Lecture notes on a computed minibinder for a bacterial Se/S carrier protein-like domain

The target is the putative Se/S carrier protein-like domain-containing protein from Bacteria, and the sequence used here may be one domain of it. The binder is a minibinder of 90 residues. Nobody has measured binding here: every structure and every outcome below is computed, so read each effect as a model's prediction.

Target sequence: MKWINKLFSSKKGKPSERLKSGLLLFENTSEVIKAEKVLQKEGYKVKVVGPPPEVRKGCDLAIEVPIIEITGILNLLKTQGIEPLDFIPLSENEILKPVDLFQVKDFGDYLMVRAANMKITVNKKNLVIVNISGGGCPDVPYLASILLGVSLKNSFSPKELAHTLCGYALHLAFEKAKELLCSE
Starting binder sequence: NRRYYRRVYRRARRRVRRMARRLKVSKRKYRKILRRNFVYFVKFGMPEEVFEEHVEEDLDDYAKNGFFAGDFDGDFDDDDVDDLLDELLQ

The two are predicted to dock like this:
């Protein structure tokens, strides 16, 4: 892998380290999902994000990882047959900023959380899920039959119920909504 | 209030039709998106603004990500709105 050699060519004398994380790029979404699961099981702290348009390769998802852990992460992924397309170091570089996977819209009494093409909307006063949607997602009718009208605290995770990649995106939005509304 | 919900539906339909034209989304597909979001808008009584945001974002996402999509089944037309409201406002 040609890009690995660049990771170890640090310049001497930098006053502060600005390269703390980077993006692993993958060919398809299924590899991102598998990689995240494998890395989380091994205790790595990773974040699924959208790659900057300038470096997008393959799919709309990437994994942000700590640079200091990249060698261990690559070794683990290799044992699972997962080979990233590239690794893009991130700094406070204005051009190479990750796209926030989540969009959160606060309508006062209602909160809408979006991940990729999937949205979940919750009534903030009673925590009831009042809408889930994603244009063209085949799992939405099934997930809606189970989740709508149920409290965010008492519902099953969409990850356990979903059978497609859009179900995974809904899971991300669901967990973000719980983080924002149910912390503490 | 049937009159209110009908007005909201018509407003959303006009916006969605303009957006679908720009995005080259068929009438069949944007009507399904509109109907699904309208059902939950009426059922849970959310603000019009929330409903409209869902419709517009679903349409935009569908236009961009078509290869992920199954379509919603069946057709929906404007004549079905009154029957739908009769069901939902019980």
């Amino acid at each position: 892998m040609k890009w690995i050699n660049k990771l170890f060519s640090s310049k001497k004398g930098k006053p502060s380290e600005r390269l703390k994380s980077g993006l692993l790029l993958f060919e398809n979404t299924s590899e991102v999902i598998k990689a995240e699961k494998v890395l989380q099981k091994e205790g790595y702290k990773v974040k699924v994000v959208g790659p900057p348009p300038e470096v997008r390769k393959g799919c709309d998802l990437a994994i942000e990882v700590p640079i200091i852990e990249i060698t261990g992460i690559l070794n683990l992924l290799k044992t699972q047959g997962i080979e990233p397309l590239d690794f893009i170091p991130l700094s406070e570089n204005e051009i190479l900023k990750p796209v926030d996977l989540f969009q959160v819209k606060d309508f006062g009494d209602y909160l809408m959380v979006r991940a990729a093409n999937m949205k979940i909307t919750v009534n903030k006063k009673n925590l009831v899920i009042v809408n889930i949607s994603g244009g063209g997602c085949p799992d939405v009718p099934y997930l809606a039959s189970i989740l709508l009208g149920v409290s965010l605290k008492n519902s099953f995770s969409p990850k356990e119920l979903a059978h497609t990649l859009c179900g995974y995106a809904l899971h991300l939005a669901f967990e973000k909504a719980k983080e924002l509304l149910c912390s503490e | 209030n049937r009159r209110y919900y009908r007005r909201v539906y018509r407003r959303a339909r006009r916006r969605v039709r303009r957006m679908a034209r720009r995005l080259k989304v068929s009438k069949r597909k944007y009507r399904k998106i509109l109907r699904r979001n309208f059902v939950y808008f009426v059922k849970f009584g959310m603000p019009e603004e929330v409903f409209e945001e869902h419709v517009e974002e679903d349409l935009d996402d569908y236009a961009k990500n078509g290869f992920f999509a199954g379509d919603f089944d069946g057709d929906f037309d404007d004549d079905d709105v009154d029957d739908l409201l009769d069901e939902l406002l019980q």

The starting design lays two of its helices, the second and third, against the target. They cover strands around Lys105 to Arg114, Lys119 to Thr121 and Ile129 to Ser133, along with nearby loops, including the glycine-rich stretch Gly134 to Gly136. On helix 2, the binder's Asn37 hydrogen-bonds to the target's Asn131, Tyr40 rests on Asn131 and Leu148, and Phe44 sits on an apolar patch of Val130, Leu148 and Gly149. In the loop after it, Met46 and Pro47 reach the target's Tyr110. Helix 3 is acidic where the target is basic: Glu53, Glu57, Asp58 and Asp61 form salt bridges with Lys105, Arg114 or Lys119. His54, among them, hydrogen-bonds to Thr121 and Ser133. This design is the first baseline, and each trial is compared with the best design so far.

Trial 1 is Tyr40Gln + Gly45Gln. In the baseline, Tyr40 lies against the target's Asn131 and Leu148, while Gly45, in the loop, only grazes Tyr110. Per the run, the pair appears to boost binding, a plain predicted gain, and it becomes the new baseline. Gln40 keeps both of the old contacts and adds a hydrogen bond to Asn131. Gln45 still does little more than graze Tyr110, and Val50 now touches Thr121. A likely reason is that a polar amide suits the polar Asn131 better than a mostly aromatic side chain does, though the two mutations are not separated.

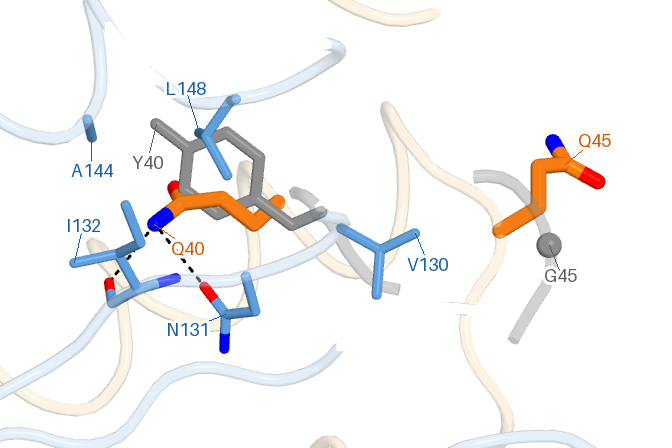
Tyr40Gln + Gly45Gln, with the old side chains in gray, the new ones in orange and the target's Val130, Asn131, Ile132, Ala144 and Leu148 in blue. Throughout, dashed lines are the polar contacts of just the one model drawn; only those that persist from model to model count as bonds in the text.

Trial 2 is Asp58Lys + Phe67Leu. Asp58, on helix 3, forms a salt bridge with the target's Lys119 and hydrogen-bonds to Ser133 and to the backbone of Gly134 and Gly135. Phe67, in a loop, has no lasting contact. Asp58Lys + Phe67Leu vs. the baseline (binding): a large predicted advantage to the baseline, which stays. The model no longer places the binder dependably, so there are no new contacts to read. The probable problem is charge, since a lysine at 58 would face Lys119, like against like.

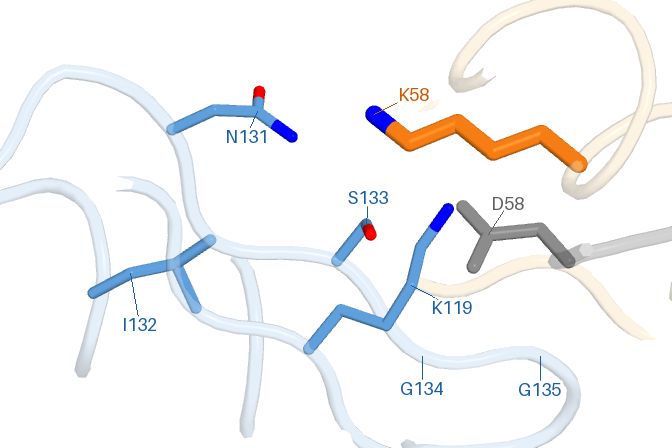
Asp58Lys near the target's Lys119, Asn131, Ile132, Ser133, Gly134 and Gly135.

Trial 3 is Phe44Trp + His54Phe. Phe44 covers Val130, Leu148 and Gly149. His54 sits among the target's Met112, Lys119 and Asn131 and hydrogen-bonds to Thr121, Asn131 and Ser133. The affinity conferred by Phe44Trp + His54Phe is predicted to trail that of the baseline by a wide margin, and the baseline is unchanged. Again no reliable placement comes out. Phenylalanine cannot make the hydrogen bonds of His54, which may be much of the trouble, but the larger ring at 44 changes at the same time.

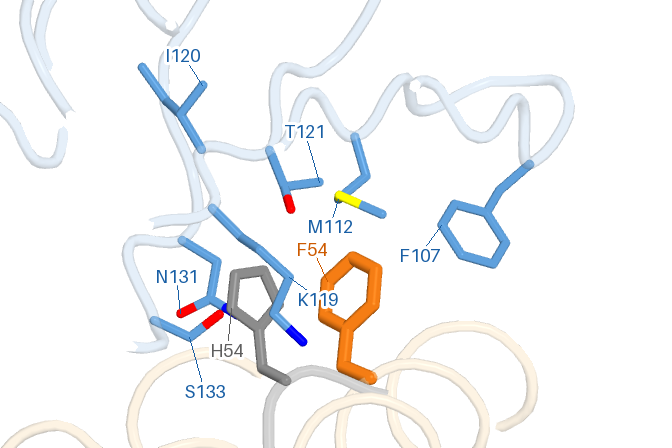
His54Phe near the target's Phe107, Met112, Lys119, Ile120, Thr121, Asn131 and Ser133.

Trial 4 is Glu49Asp + Glu53Tyr. Both residues are on helix 3. Glu49 lies against the target's Phe107, and Glu53 touches Lys105, Phe107 and Met112 while forming a salt bridge with Lys105. Per the run, this pair appears to compromise binding, a plain predicted loss, so the baseline stands. Tyr53 still touches all three residues, but without the salt bridge. The shorter Asp49 hardly reaches Phe107, and Glu57 loses its own salt bridge with Lys105. The likely cost is negative charge beside Lys105, which a neutral tyrosine cannot supply.

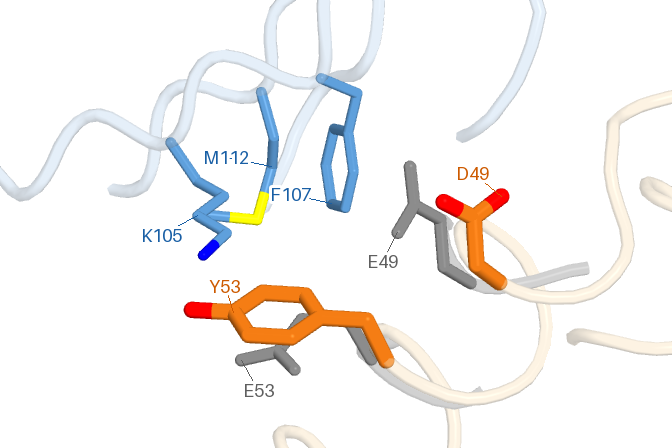
Glu53Tyr + Glu49Asp near the target's Lys105, Phe107 and Met112.

Trial 5 is Arg36Gln + Phe67Leu. Arg36, on helix 2, leans on the target's Pro141, and Phe67 has no lasting contact. Arg36Gln + Phe67Leu vs. the baseline (binding): a predicted tie, and the baseline is kept. Gln36 moves to Val140, Leu67 still touches nothing steadily, and Tyr62 drops its contact with Gly136. Position 36 is probably at the edge of the interface, where one modest contact can replace another. The trial also makes Phe67Leu an unlikely culprit in trial 2, which leaves Asp58Lys as the chief suspect.

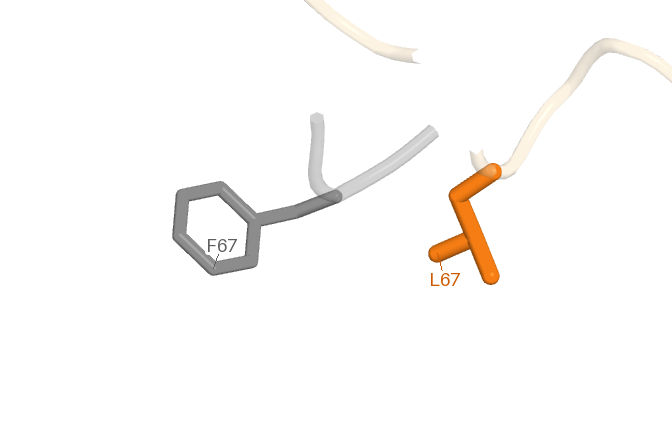
Phe67Leu, with the old binder laid onto the new pose; no target residue is close enough to be drawn.

Trial 6 is Phe44Asp + Asp58Gln. Phe44 covers the Val130, Leu148 and Gly149 patch. Asp58 holds Lys119, Ser133 and the backbone of Gly134 and Gly135. The affinity conferred by Phe44Asp + Asp58Gln is predicted to fall far short of the baseline's, and the baseline remains. The binder has no trustworthy position in the model. One mutation puts a charge against an apolar patch and the other removes a charge facing Lys119; either could hurt, and the trial cannot apportion the loss.

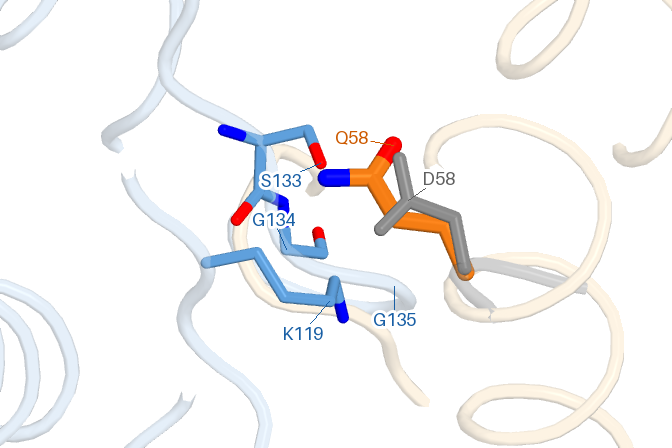
Asp58Gln, with the variant laid onto the earlier design's pose, near the target's Lys119, Ser133, Gly134 and Gly135.

Trial 7 is Glu53Ile + Asp58Phe. Glu53 pairs with Lys105 and touches Phe107 and Met112, and Asp58 pairs with Lys119 and hydrogen-bonds around Ser133 to Gly135. Per the run, the double mutation appears to compromise binding severely, and the baseline holds. No dependable pose is predicted. Both replacements are apolar, so two negative charges facing lysines disappear together, which is the likely cause, although their shares are unknown.

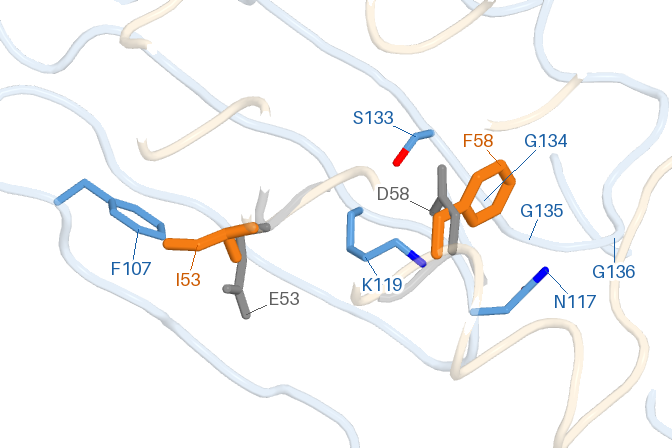
Asp58Phe + Glu53Ile, with the variant laid onto the earlier design's pose, near the target's Phe107, Asn117, Lys119, Ser133, Gly134, Gly135 and Gly136.

Trial 8 is Asp58Glu + Phe72Leu. Asp58 has the contacts just described, and Phe72, in a loop, rests on the target's Pro138. Asp58Glu + Phe72Leu vs. the baseline (binding): a predicted tie, with no change of baseline. Glu58 stays against Gly134 and Gly135, but the salt bridge and hydrogen bonds of Asp58 are not seen. Leu72 has no lasting contact, and Tyr62 leaves Gly136. The contacts alone would suggest a loss, so they don't explain the tie; keeping a negative charge near Lys119 may be what matters.

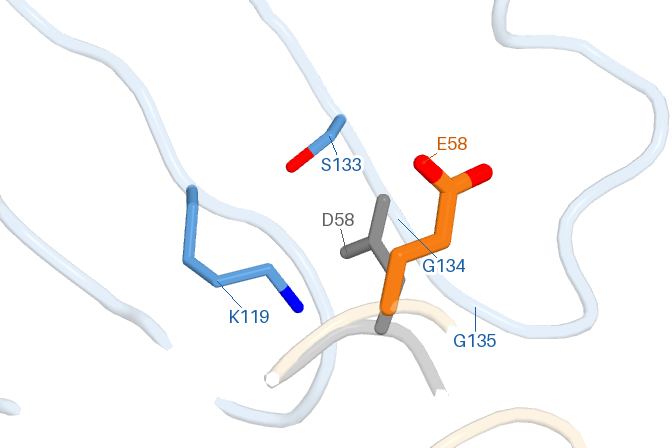
Asp58Glu near the target's Lys119, Ser133, Gly134 and Gly135.

Trial 9 is Asn37Ser + Phe44Trp. Asn37 hydrogen-bonds to the target's Asn131, and Phe44 covers Val130, Leu148 and Gly149. The affinity conferred by Asn37Ser + Phe44Trp is predicted to trail that of the baseline plainly, and the baseline is retained. Trp44 touches Val128, Val130 and Gly149 and hydrogen-bonds to the backbone of Val130, but loses Leu148. Ser37 scarcely meets Asn131. Met46 trades Asn131 for Tyr110, and Tyr62 loses Gly136. Serine is probably too short to replace the asparagine's hydrogen bond, though the tryptophan may also contribute.

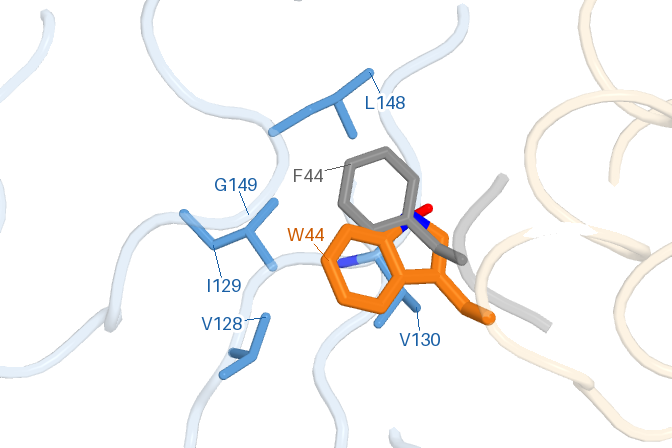
Phe44Trp near the target's Val128, Ile129, Val130, Leu148 and Gly149.

Trial 10 is Phe44Met + Phe68Thr. Phe44 covers its usual patch, and Phe68, in a loop, lies against the target's Leu165 and Cys166. Per the run, the pair appears to be neutral in predicted binding, and the baseline stays as it is. Met44 touches only Val130, and Thr68 has no lasting contact. Methionine is still apolar, which may be enough at 44, but the contacts lost do not otherwise account for the tie.

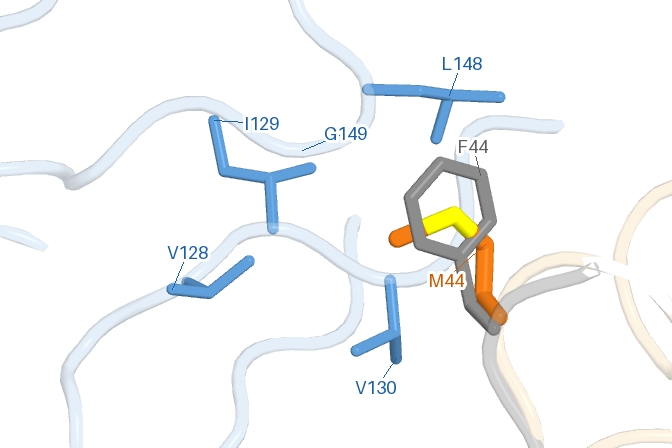
Phe44Met near the target's Val128, Ile129, Val130, Leu148 and Gly149.

Trial 11 is Asn37His + Gln40Tyr. Asn37 and Gln40 both hydrogen-bond to the target's Asn131, and Gln40 also touches Leu148. Asn37His + Gln40Tyr vs. the baseline (binding): a large predicted advantage to the baseline, which is kept. His37 retains the hydrogen bond and adds contact with Ser133. Tyr40 still touches Asn131 and Leu148 but has no hydrogen bond. Met46 gains Tyr110, while His54 loses its hydrogen bond to Asn131, Asp58 its contact with Gly134 and Tyr62 its contact with Gly136. The lost amide at 40 probably counts, but the bulkier histidine may too.

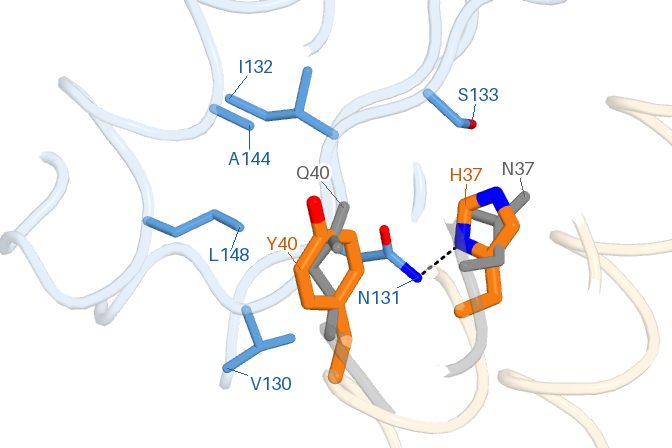
Gln40Tyr + Asn37His near the target's Val130, Asn131, Ile132, Ser133, Ala144 and Leu148.

Trial 12 is Arg36Phe + Tyr62Phe. Arg36 leans on Pro141, and Tyr62, at the end of helix 3, touches Gly135 and Gly136. The affinity conferred by Arg36Phe + Tyr62Phe is predicted to equal that of the baseline, which carries on. Phe36 turns to Ser133, Phe62 has no lasting contact, and Phe67 picks up Gly135. These contacts are probably peripheral, so exchanging them costs little.

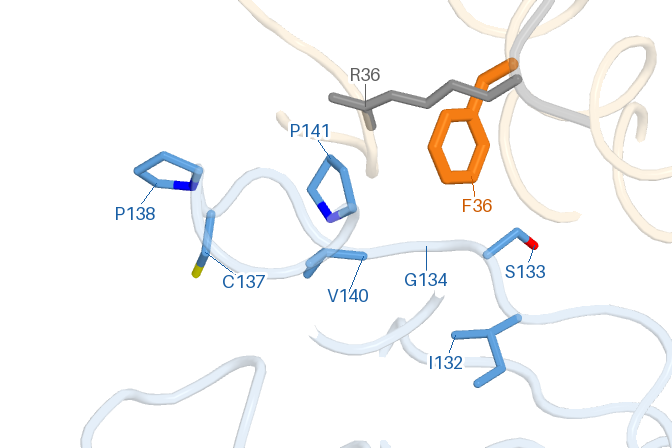
Arg36Phe near the target's Ile132, Ser133, Gly134, Cys137, Pro138, Val140 and Pro141.

Trial 13 is Phe67His + Phe68Leu. Phe67 has no lasting contact, and Phe68 lies against Leu165 and Cys166. Per the run, this combination appears to be neutral in predicted binding, and the baseline does not change. Neither new side chain holds a steady contact. This loop probably adds little to the modelled interface.

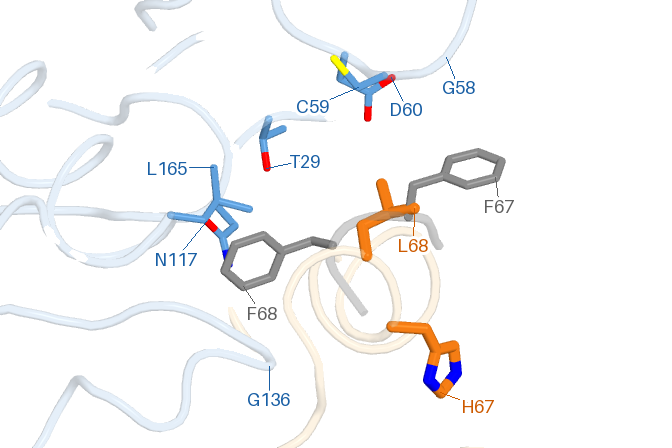
Phe68Leu + Phe67His near the target's Thr29, Gly58, Cys59, Asp60, Asn117, Gly136 and Leu165.

Trial 14 is Gln40Glu + Asp61Ala. Gln40 hydrogen-bonds to Asn131 and touches Leu148. Asp61, on helix 3, forms salt bridges with Arg114 and Lys119 and touches Asn117. Gln40Glu + Asp61Ala vs. the baseline (binding): a large predicted advantage to the baseline, so it remains. Glu40 keeps the hydrogen bond and Leu148, but Ala61 only brushes Arg114 and Gly135. His54 loses its hydrogen bond to Asn131, and Asp58 its contacts with Ser133 and Gly134. Alanine has no charge to offer two basic residues, a likely cause, though the new charge at 40 is not ruled out.

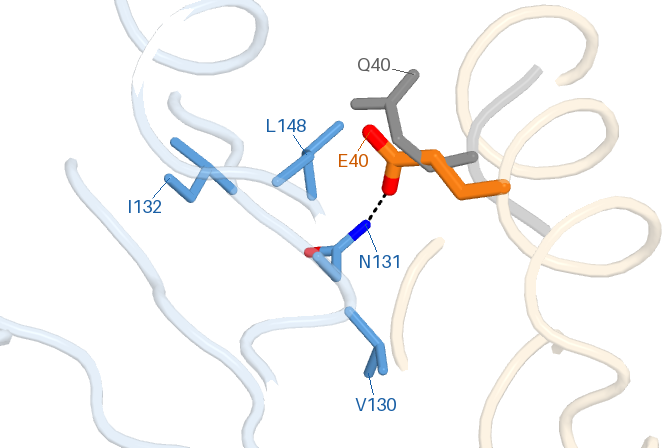
Gln40Glu near the target's Val130, Asn131, Ile132 and Leu148.

Trial 15 is His54Asn + Phe67Gly. His54 touches Met112, Lys119 and Asn131 and hydrogen-bonds to Thr121, Asn131 and Ser133, while Phe67 has no lasting contact. The affinity conferred by His54Asn + Phe67Gly is predicted to trail the baseline's by a wide margin, and the baseline stays in place. Asn54 keeps only Lys119 and the hydrogen bond to Ser133. Gly67 comes just within reach of Gly136, Asn37 loses its hydrogen bond to Asn131, and Glu53 loses contact with Lys105. Asparagine is polar but smaller than histidine, and probably cannot span the same group of residues.

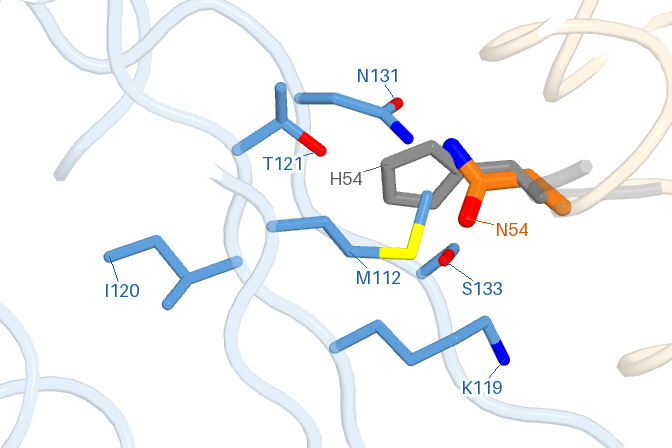
His54Asn near the target's Met112, Lys119, Ile120, Thr121, Asn131 and Ser133.

Trial 16 is Phe44Tyr + Met46Thr. Phe44 covers Val130, Leu148 and Gly149, and Met46, in the loop, touches Val130 and Asn131. Per the run, the pair appears to boost binding, a plain predicted gain, and it is carried forward as the new baseline. Tyr44 keeps all three contacts and adds a hydrogen bond to the backbone of Gly149. Thr46 keeps Val130 but not Asn131. Tyrosine probably helps by retaining the aromatic ring while adding a polar hydroxyl, but Met46Thr is not tested apart from it.

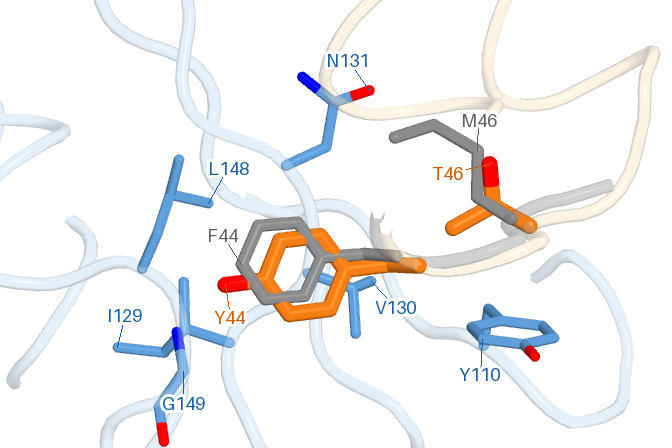
Phe44Tyr + Met46Thr near the target's Tyr110, Ile129, Val130, Asn131, Leu148 and Gly149.

The best design overall is therefore the one from trial 16. It carries Tyr40Gln, Gly45Gln, Phe44Tyr and Met46Thr, and its predicted binding is far better than that of the starting design.

Final binder sequence: NRRYYRRVYRRARRRVRRMARRLKVSKRKYRKILRRNFVQFVKYQTPEEVFEEHVEEDLDDYAKNGFFAGDFDGDFDDDDVDDLLDELLQ

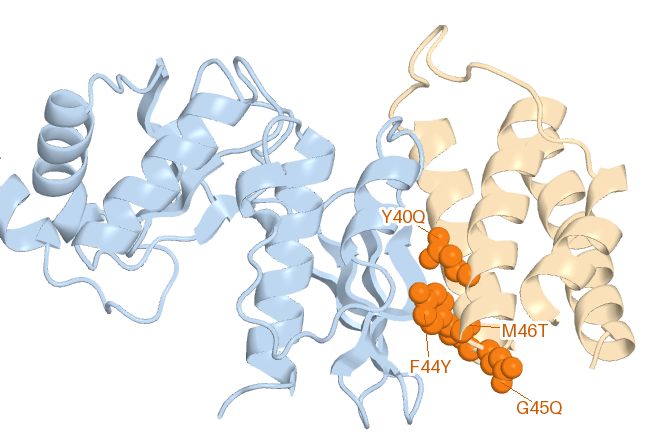
The whole final complex, with the target in pale blue, the binder in pale orange and the side chains that differ from the start as orange spheres.

What does this target want from a binder? The predictions favor an acidic helix 3 facing Lys105, Arg114 and Lys119. Position 58 is the clearest case: aspartate or glutamate is tolerated, while lysine, glutamine and phenylalanine all come with large predicted losses. Glutamate at 53 and aspartate at 61 look valuable for the same reason, though each was changed only alongside another residue. Position 54 favors histidine, which reaches several polar residues at once; phenylalanine and asparagine both accompany large losses. On helix 2, position 40 favors a neutral, polar glutamine beside Asn131, and asparagine at 37 looks worth keeping, both with the doubt that comes from paired mutations. Position 44 needs an apolar or aromatic side chain against Val130, Leu148 and Gly149: tyrosine fares best, methionine holds level, and tryptophan and aspartate appear only in losing pairs. Positions 36, 62, 67, 68 and 72 tolerate the changes seen in the tied trials, so they are freer places to vary. Above all, the predictions advise against removing negative charge from helix 3 or placing positive charge there.